Designing a nanobody against a STAS domain-containing protein

Our target is a STAS domain-containing protein from Sphingomonadales: MADRLLVAPSTLTVRTVFTFANQILADIADSPSLELDLTECEELDLAALQVISAARSHAFDVGKTLTLSQPAQGALRSVLDRAGFTSDLSPADVDFWFHGEYPQ

Our starting binder is a nanobody, numbered sequentially along its chain: QVQLVESGGGLVQAGGSLRLSCAASGFTFSTLVSGWYRQAPGKEREFVAAIQKKDGSTYYADSVKGRFTISRDNAKNTVYLQMNSLKPEDTAVYYCAVIVTSSSRRNGLFVYWGQGTQVTVSS

Predicted complex (target, then binder):
């Protein structure tokens, strides 16, 4: 049950991540749940992953839900793999990034 | 709890140089990204430069690439913007910003902005 949807820009990198982080924080403050739609992202970098991961922990700490609209695929999956986020996934990590179904 | 103090702004003639500093202070934190934005009168705030803490990667707006250099002194928790070959179009209030996680036993996401420093480039 996502009360708020935030659509990420096509480029989510250090150039845009400050705006994105502010939007996440505002939406988490205003809503019990936030859904991030990253399906239009064509370019992501390590800073984007770190911000999303920190936002996940932030939502948990304040008793709110943060989810992705789709399991990680395309550019997001590629950056997760290259940055080493997929080398030691917990069940909670698989739920968050892959909706419970990590390929391979 | 994190405070950002910009310095180094001022009036300079076209072709000149300025070095902006942004010193971060406060309780312990882990910086993810440091950056500079600017806002000219009547315009929206725009990205200038950013540096990623973990690997030192830098990014620049096309309008400043080759003229501006962002760098970071990790020991002083300070980020710099070296601005060379300044143009009247660079006139703006320059804001530093950081994205951090708190190291005070809370994981989380925090974004802090400085109050801004004026850069005026006369022709």
């Amino acid at each position: 049950m996502a009360d708020r949807l935030l659509v990420a820009p096509s480029t989510l990198t250090v150039r845009t991540v400050f705006t994105f982080a502010n939007q996440i924080l505002a939406d988490i403050a205003d809503s019990p749940s936030l859904e991030l739609d990253l399906t239009e992202c064509e370019e992501l970098d390590l800073a984007a992953l770190q911000v999303i991961s920190a936002a996940r922990s932030h939502a948990f700490d304040v008793g709110k839900t943060l989810t992705l609209s789709q399991p990680a695929q395309g550019a997001l999956r590629s950056v997760l793999d290259r940055a080493g986020f997929t080398s030691d996934l917990s069940p909670a990590d698989v739920d968050f990034w892959f909706h419970g179904e990590y390929p391979q | 709890q994190v405070q950002l103090v910009e310095s180094g702004g001022g009036l300079v003639q076209a072709g000149g140089s300025l070095r902006l500093s942004c010193a971060a202070s406060g309780f312990t934190f882990s910086t993810l990204v440091s950056g500079w934005y600017r806002q000219a009168p009547g315009k929206e705030r725009e990205f200038v430069a950013a540096i990623q803490k973990k690997d030192g990667s830098t990014y620049y707006a096309d309008s400043v690439k080759g003229r501006f250099t962002i760098s970071r002194d990790n020991a002083k928790n300070t980020v710099y913007l070296q601005m060379n070959s300044l143009k009247p179009e660079d006139t703006a209030v320059y804001y530093c910003a950081v994205i951090v996680t708190s190291s005070s036993r809370r994981n989380g996401l925090f974004v802090y902005w400085g109050q801004g420093t004026q850069v005026t480039v006369s022709s």

Every structure and effect here is computed, and none comes from experiment.

We begin in the binder's CDR3 with F110->V, replacing a ring that only grazes target L25. Binding is predicted to worsen, and the variant has no reliable pose. So faint a contact hardly explains this, but the ring may support the loop's shape.

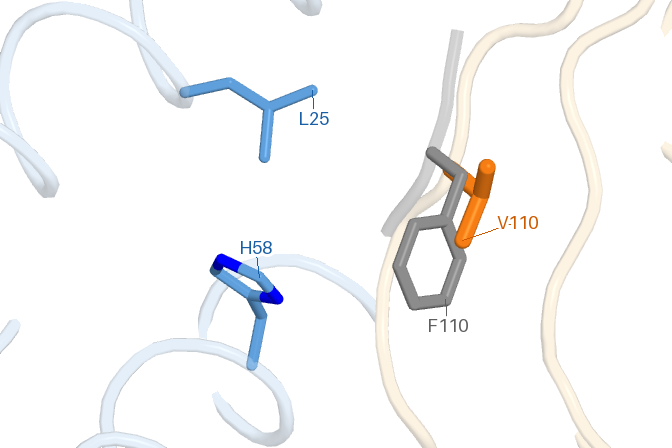
F110->V beside target L25 and H58, with the old side chain gray, the new one orange and target residues blue. Here and below, any dashes link polar atoms that lie close in one sampled model; the text follows the consensus of the predictions, so the two can differ.

Round two is R106->S, at a CDR3 arginine that brushes target D61. The modelled complex holds about as tightly as the baseline, our best design so far, which we keep. Serine makes no lasting target contact, so the arginine apparently contributes little here.

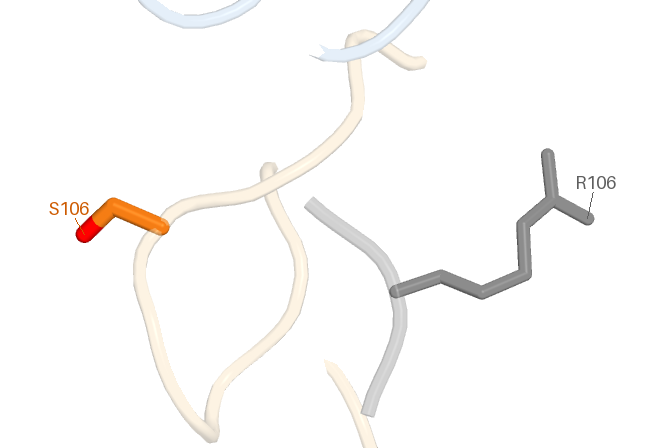
R106->S, with the old binder laid onto the new pose and no target residue close enough to draw.

Round three, F110->L, returns to the ring at the edge of target L25. This variant is predicted to bind less strongly, with no dependable pose. Leucine is hydrophobic like valine, and larger, so I suspect the loop needs phenylalanine's flat shape or full bulk.

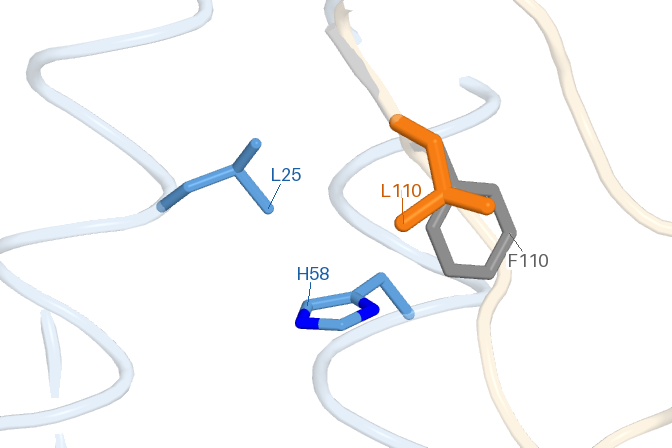
F110->L near target L25 and H58.

Round four pairs N107->H + V111->K in CDR3. The asparagine skims target S57, H58 and D61, while the valine rests on target A21, N22 and L25. The expected effect is much weaker binding, and no convincing pose emerges. A charge on that largely nonpolar patch could be costly, though we cannot separate the two changes.

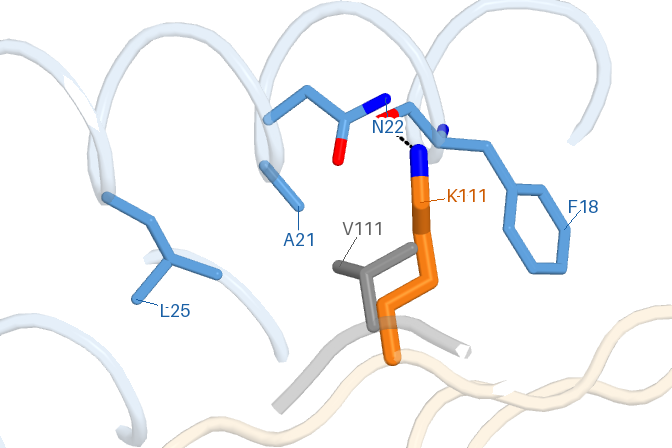
V111->K, one change of the pair, with target F18, A21, N22 and L25.

Next comes Q52->D + I99->L. In CDR2, Q52 lies against target V14, L46 and A47 and hydrogen-bonds to target Q50. In CDR3, I99 nestles against target V17, F18 and V51. Predicted binding drops sharply, leaving no reliable pose. Aspartate is shorter and charged, and leucine branches differently, so either could spoil the fit.

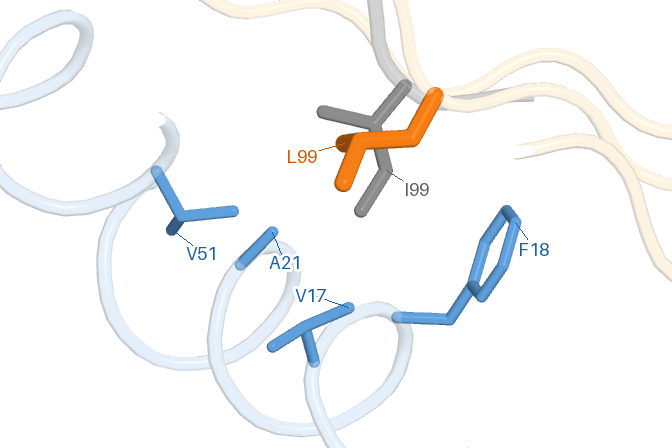
I99->L, one change of the pair, with target V17, F18, A21 and V51.

Round six is S34->W + G108->S. Binder S34 just reaches target F18, and G108, in CDR3, lightly meets target A54, S57 and H58. In the model, binding worsens. The tryptophan still only grazes F18, the new serine hydrogen-bonds to target D61, and binder L109 trades target A21 for H58. A new hydrogen bond is evidently no guarantee, but we cannot assign the loss to either change.

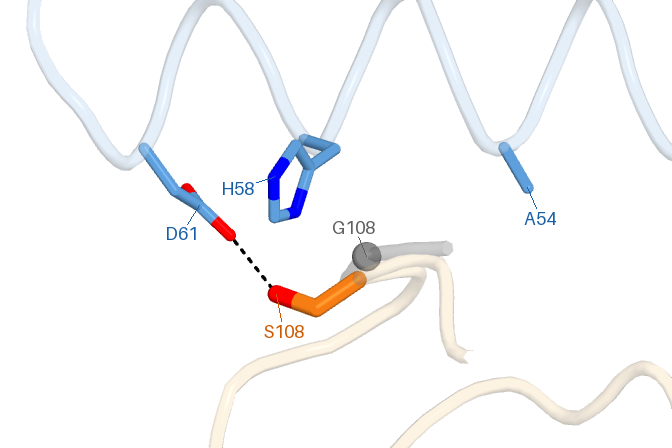
G108->S, one change of the pair, with target A54, H58 and D61.

Now take I99->K, at the isoleucine lying against target V17, F18 and V51. The computed complex is far weaker than the baseline and has no trustworthy pose. Those neighbors are all hydrophobic, so lysine would presumably have to bury its charge without a partner.

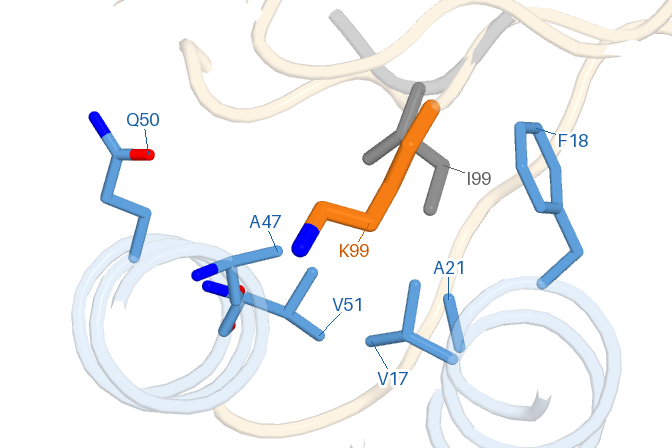
I99->K, laid onto the earlier design's pose, with target V17, F18, A21, A47, Q50 and V51.

Round eight tries G108->R alone, at the glycine skimming target A54, S57 and H58. This variant is predicted to bind more strongly and becomes the baseline. Arginine lies along target H58, D61 and V62 and forms a salt bridge with D61. Binder N107 gains a backbone-to-backbone hydrogen bond with H58, while binder L109 settles against H58 and leaves target A21 and V51. The long side chain probably reaches helix surface that glycine leaves uncovered.

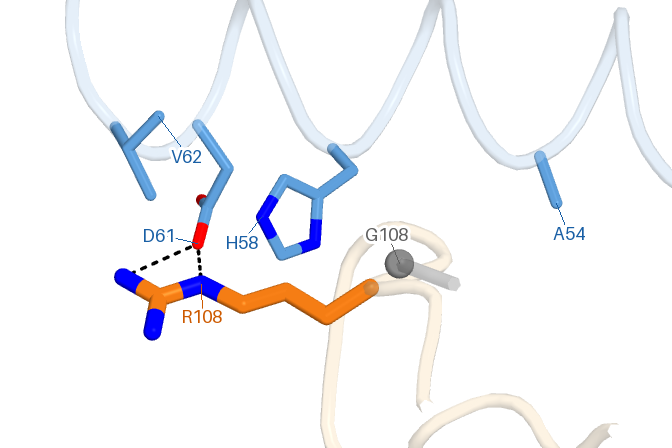
G108->R with target A54, H58, D61 and V62.

Round nine, R108->S, replaces that arginine and its contacts with target H58, D61 and V62. The expected result is much weaker binding, so arginine stays. Serine hydrogen-bonds to D61, but the packing and salt bridge vanish, along with binder N107's backbone bond to H58. A short polar group seems a poor substitute for that reach.

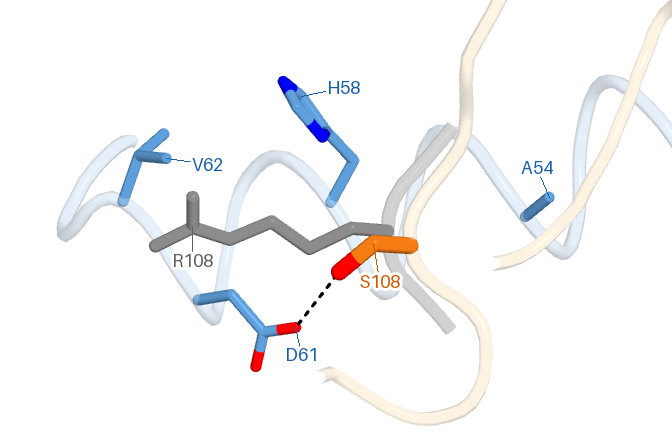
R108->S with target A54, H58, D61 and V62.

We turn to V111->Y, where the valine now sits on target A21 and N22. Modelled binding falls steeply. Tyrosine contacts target F18 and N22 but loses A21, while binder Q52 gains a hydrogen bond to the backbone of target A47. The ring is probably too large for the valine's seat.

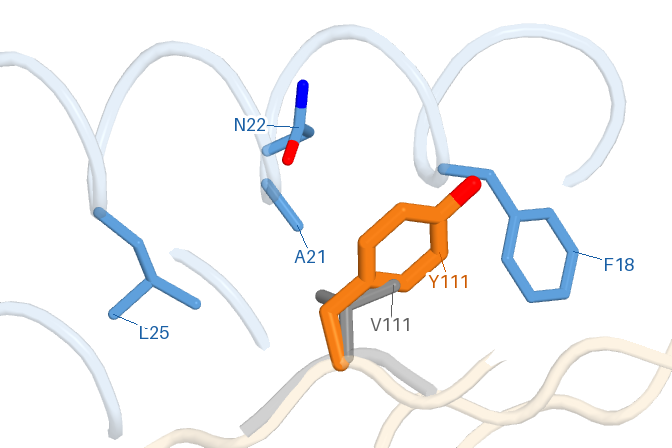
V111->Y with target F18, A21, N22 and L25.

Round eleven is V111->I, at the same valine over target A21 and N22. Predicted binding holds about level, and we keep valine. Isoleucine retains both contacts and adds target L25, and binder Q52 again bonds to target A47's backbone. The site seems to accept a slightly larger branched side chain without rewarding it.

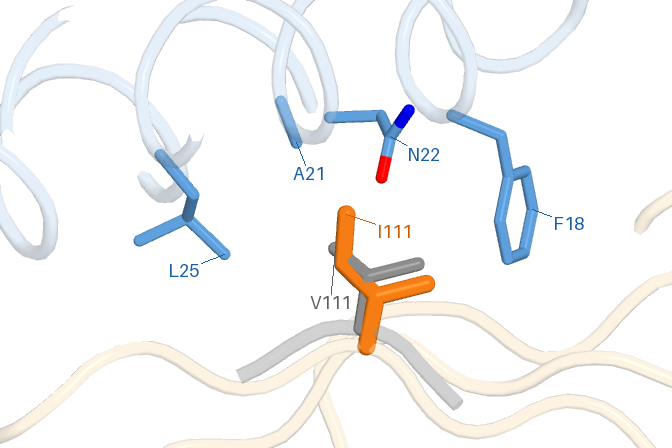
V111->I with target F18, A21, N22 and L25.

Round twelve brings T101->F, at a CDR3 threonine in faint contact with target A54. The modelled complex binds more tightly, and we carry this change forward. The ring rests on target A54 and S57, plausibly covering helix surface left open by their small side chains. Binder Q52 bonds to target A47's backbone, binder K54 meets target Q50, and the backbone of binder Y60 bonds to target R15. Meanwhile, binder N107 loses its backbone bond to target H58, and R108 loses its packing and salt bridge with target D61. That bridge, then, looks dispensable.

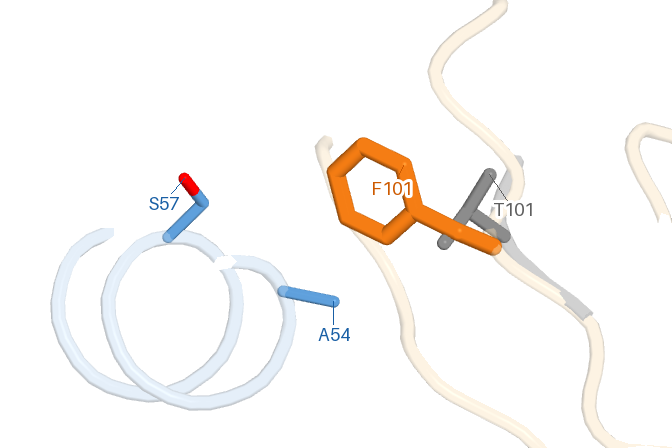
T101->F with target A54 and S57.

Next is S104->N, at a CDR3 serine with no consistent target contact. The variant is predicted to bind about as strongly, so the baseline stands. Asparagine finds no steady partner either, as we might expect away from the interface.

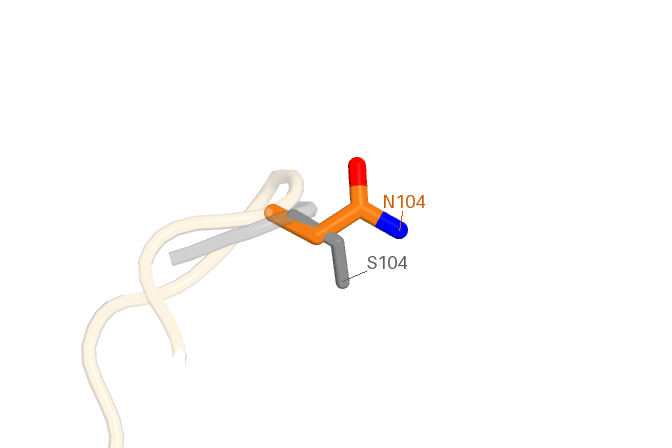
S104->N, with no target residue close enough to draw.

Round fourteen is R108->V, with the arginine now leaning on target H58. Binding is expected to become far weaker. Valine scarcely reaches H58, and a new contact between binder V33 and target V14 does not compensate. Taken with glycine and serine, this suggests that length matters here even without the salt bridge, although charge may still contribute.

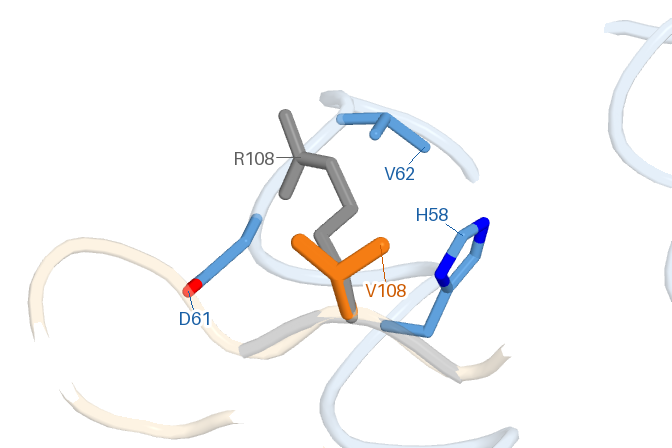
R108->V with target H58, D61 and V62.

Round fifteen combines V33->M + Q52->M. In CDR1, V33 rests on target F18. In CDR2, Q52 lies against target L46 and A47 and hydrogen-bonds to A47's backbone. Predicted binding rises, and both methionines enter the baseline. M33 spans F18 and A47, while M52 keeps A47 but gives up L46 and the hydrogen bond. Binder K54 also leaves target Q50. Flexible nonpolar side chains may fit this hydrophobic patch better, but the credit belongs to the pair.

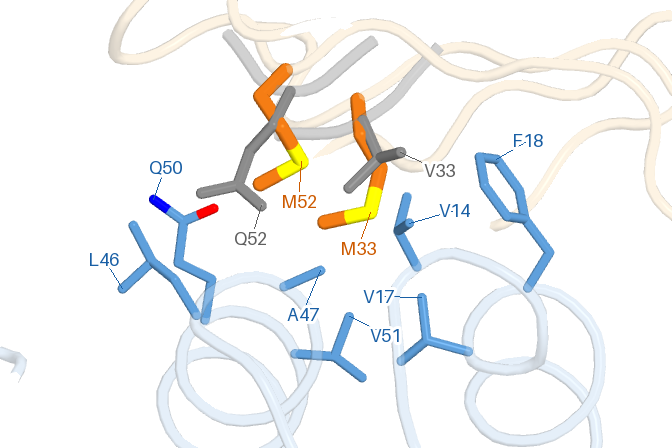
V33->M + Q52->M with target V14, V17, F18, L46, A47, Q50 and V51.

Round sixteen takes I99->L by itself, at the isoleucine touching target V17, F18 and V51. Computed binding worsens. Leucine keeps F18 but loses V17 and V51, although binder L109 picks up target A54. The two side chains are isomers, so the position of the branch probably decides the fit.

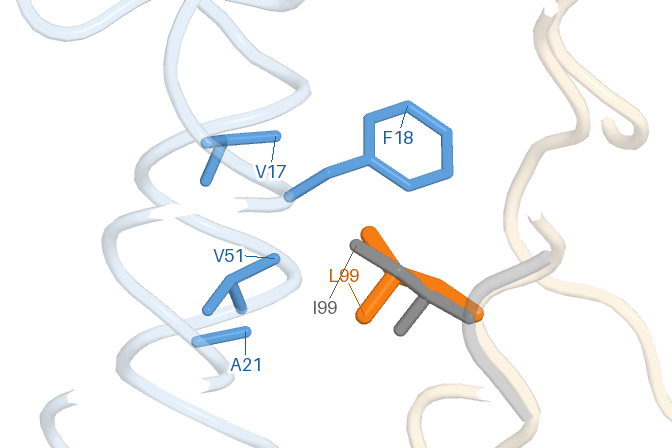
I99->L with target V17, F18, A21 and V51.

Round seventeen is A50->V, at a CDR2 alanine just brushing target V14. The modelled complex binds less tightly, so alanine stays. Valine presses on target V14 and F18. Over in CDR3, binder R108 regains its salt bridge with target D61, but binder N107 loses its packing and hydrogen bonds to that residue. The added bulk may nudge the whole binder, costing more at a distance than it gains locally.

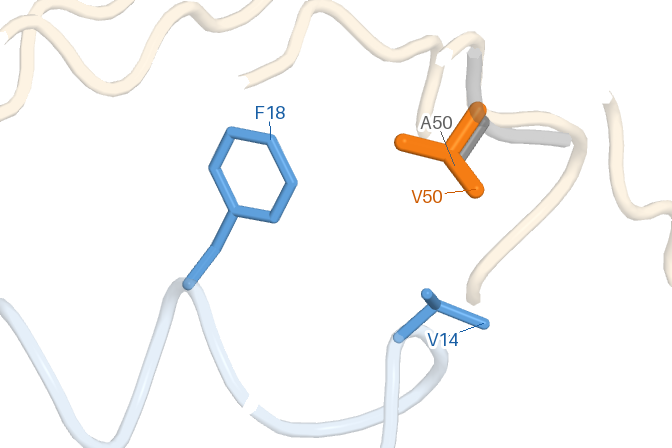
A50->V with target V14 and F18.

The best design overall carries V33->M + Q52->M + T101->F + G108->R. It is predicted to bind far better than the start, and its interface is modelled with confidence: QVQLVESGGGLVQAGGSLRLSCAASGFTFSTLMSGWYRQAPGKEREFVAAIMKKDGSTYYADSVKGRFTISRDNAKNTVYLQMNSLKPEDTAVYYCAVIVFSSSRRNRLFVYWGQGTQVTVSS

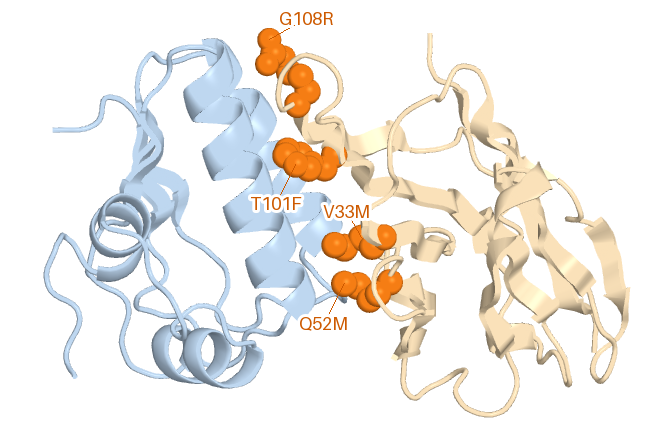
The whole final complex, with the target pale blue, the binder pale orange and side chains that differ from the start as orange spheres.

So what does this target want? The predictions favor a close hydrophobic fit around target F18, supplied by binder M33, Y37, A97, I99 and W113. Position 99 does best with isoleucine, which also reaches target V17 and V51. The paired methionines at 33 and 52 cover target A47, while binder F47, Y59 and Y60 meet the target loop at V14 and R15.

Along the target helix from A54 to V62, the predictions favor an aromatic ring at binder 101 and a long arginine at 108, beside N107 bonding to target D61 and L109 against target L25, A55 and H58. They favor keeping phenylalanine at binder 110, despite its faint contact, and valine or isoleucine at 111, over target A21 and N22. Binder positions 104 and 106 each tolerate the polar swap tried.

What the predictions disfavor is lysine or leucine at 99, a short side chain at 108, valine or leucine at 110, a large ring at 111 and extra bulk at 50. A new hydrogen bond or salt bridge counts for little when the surrounding fit suffers.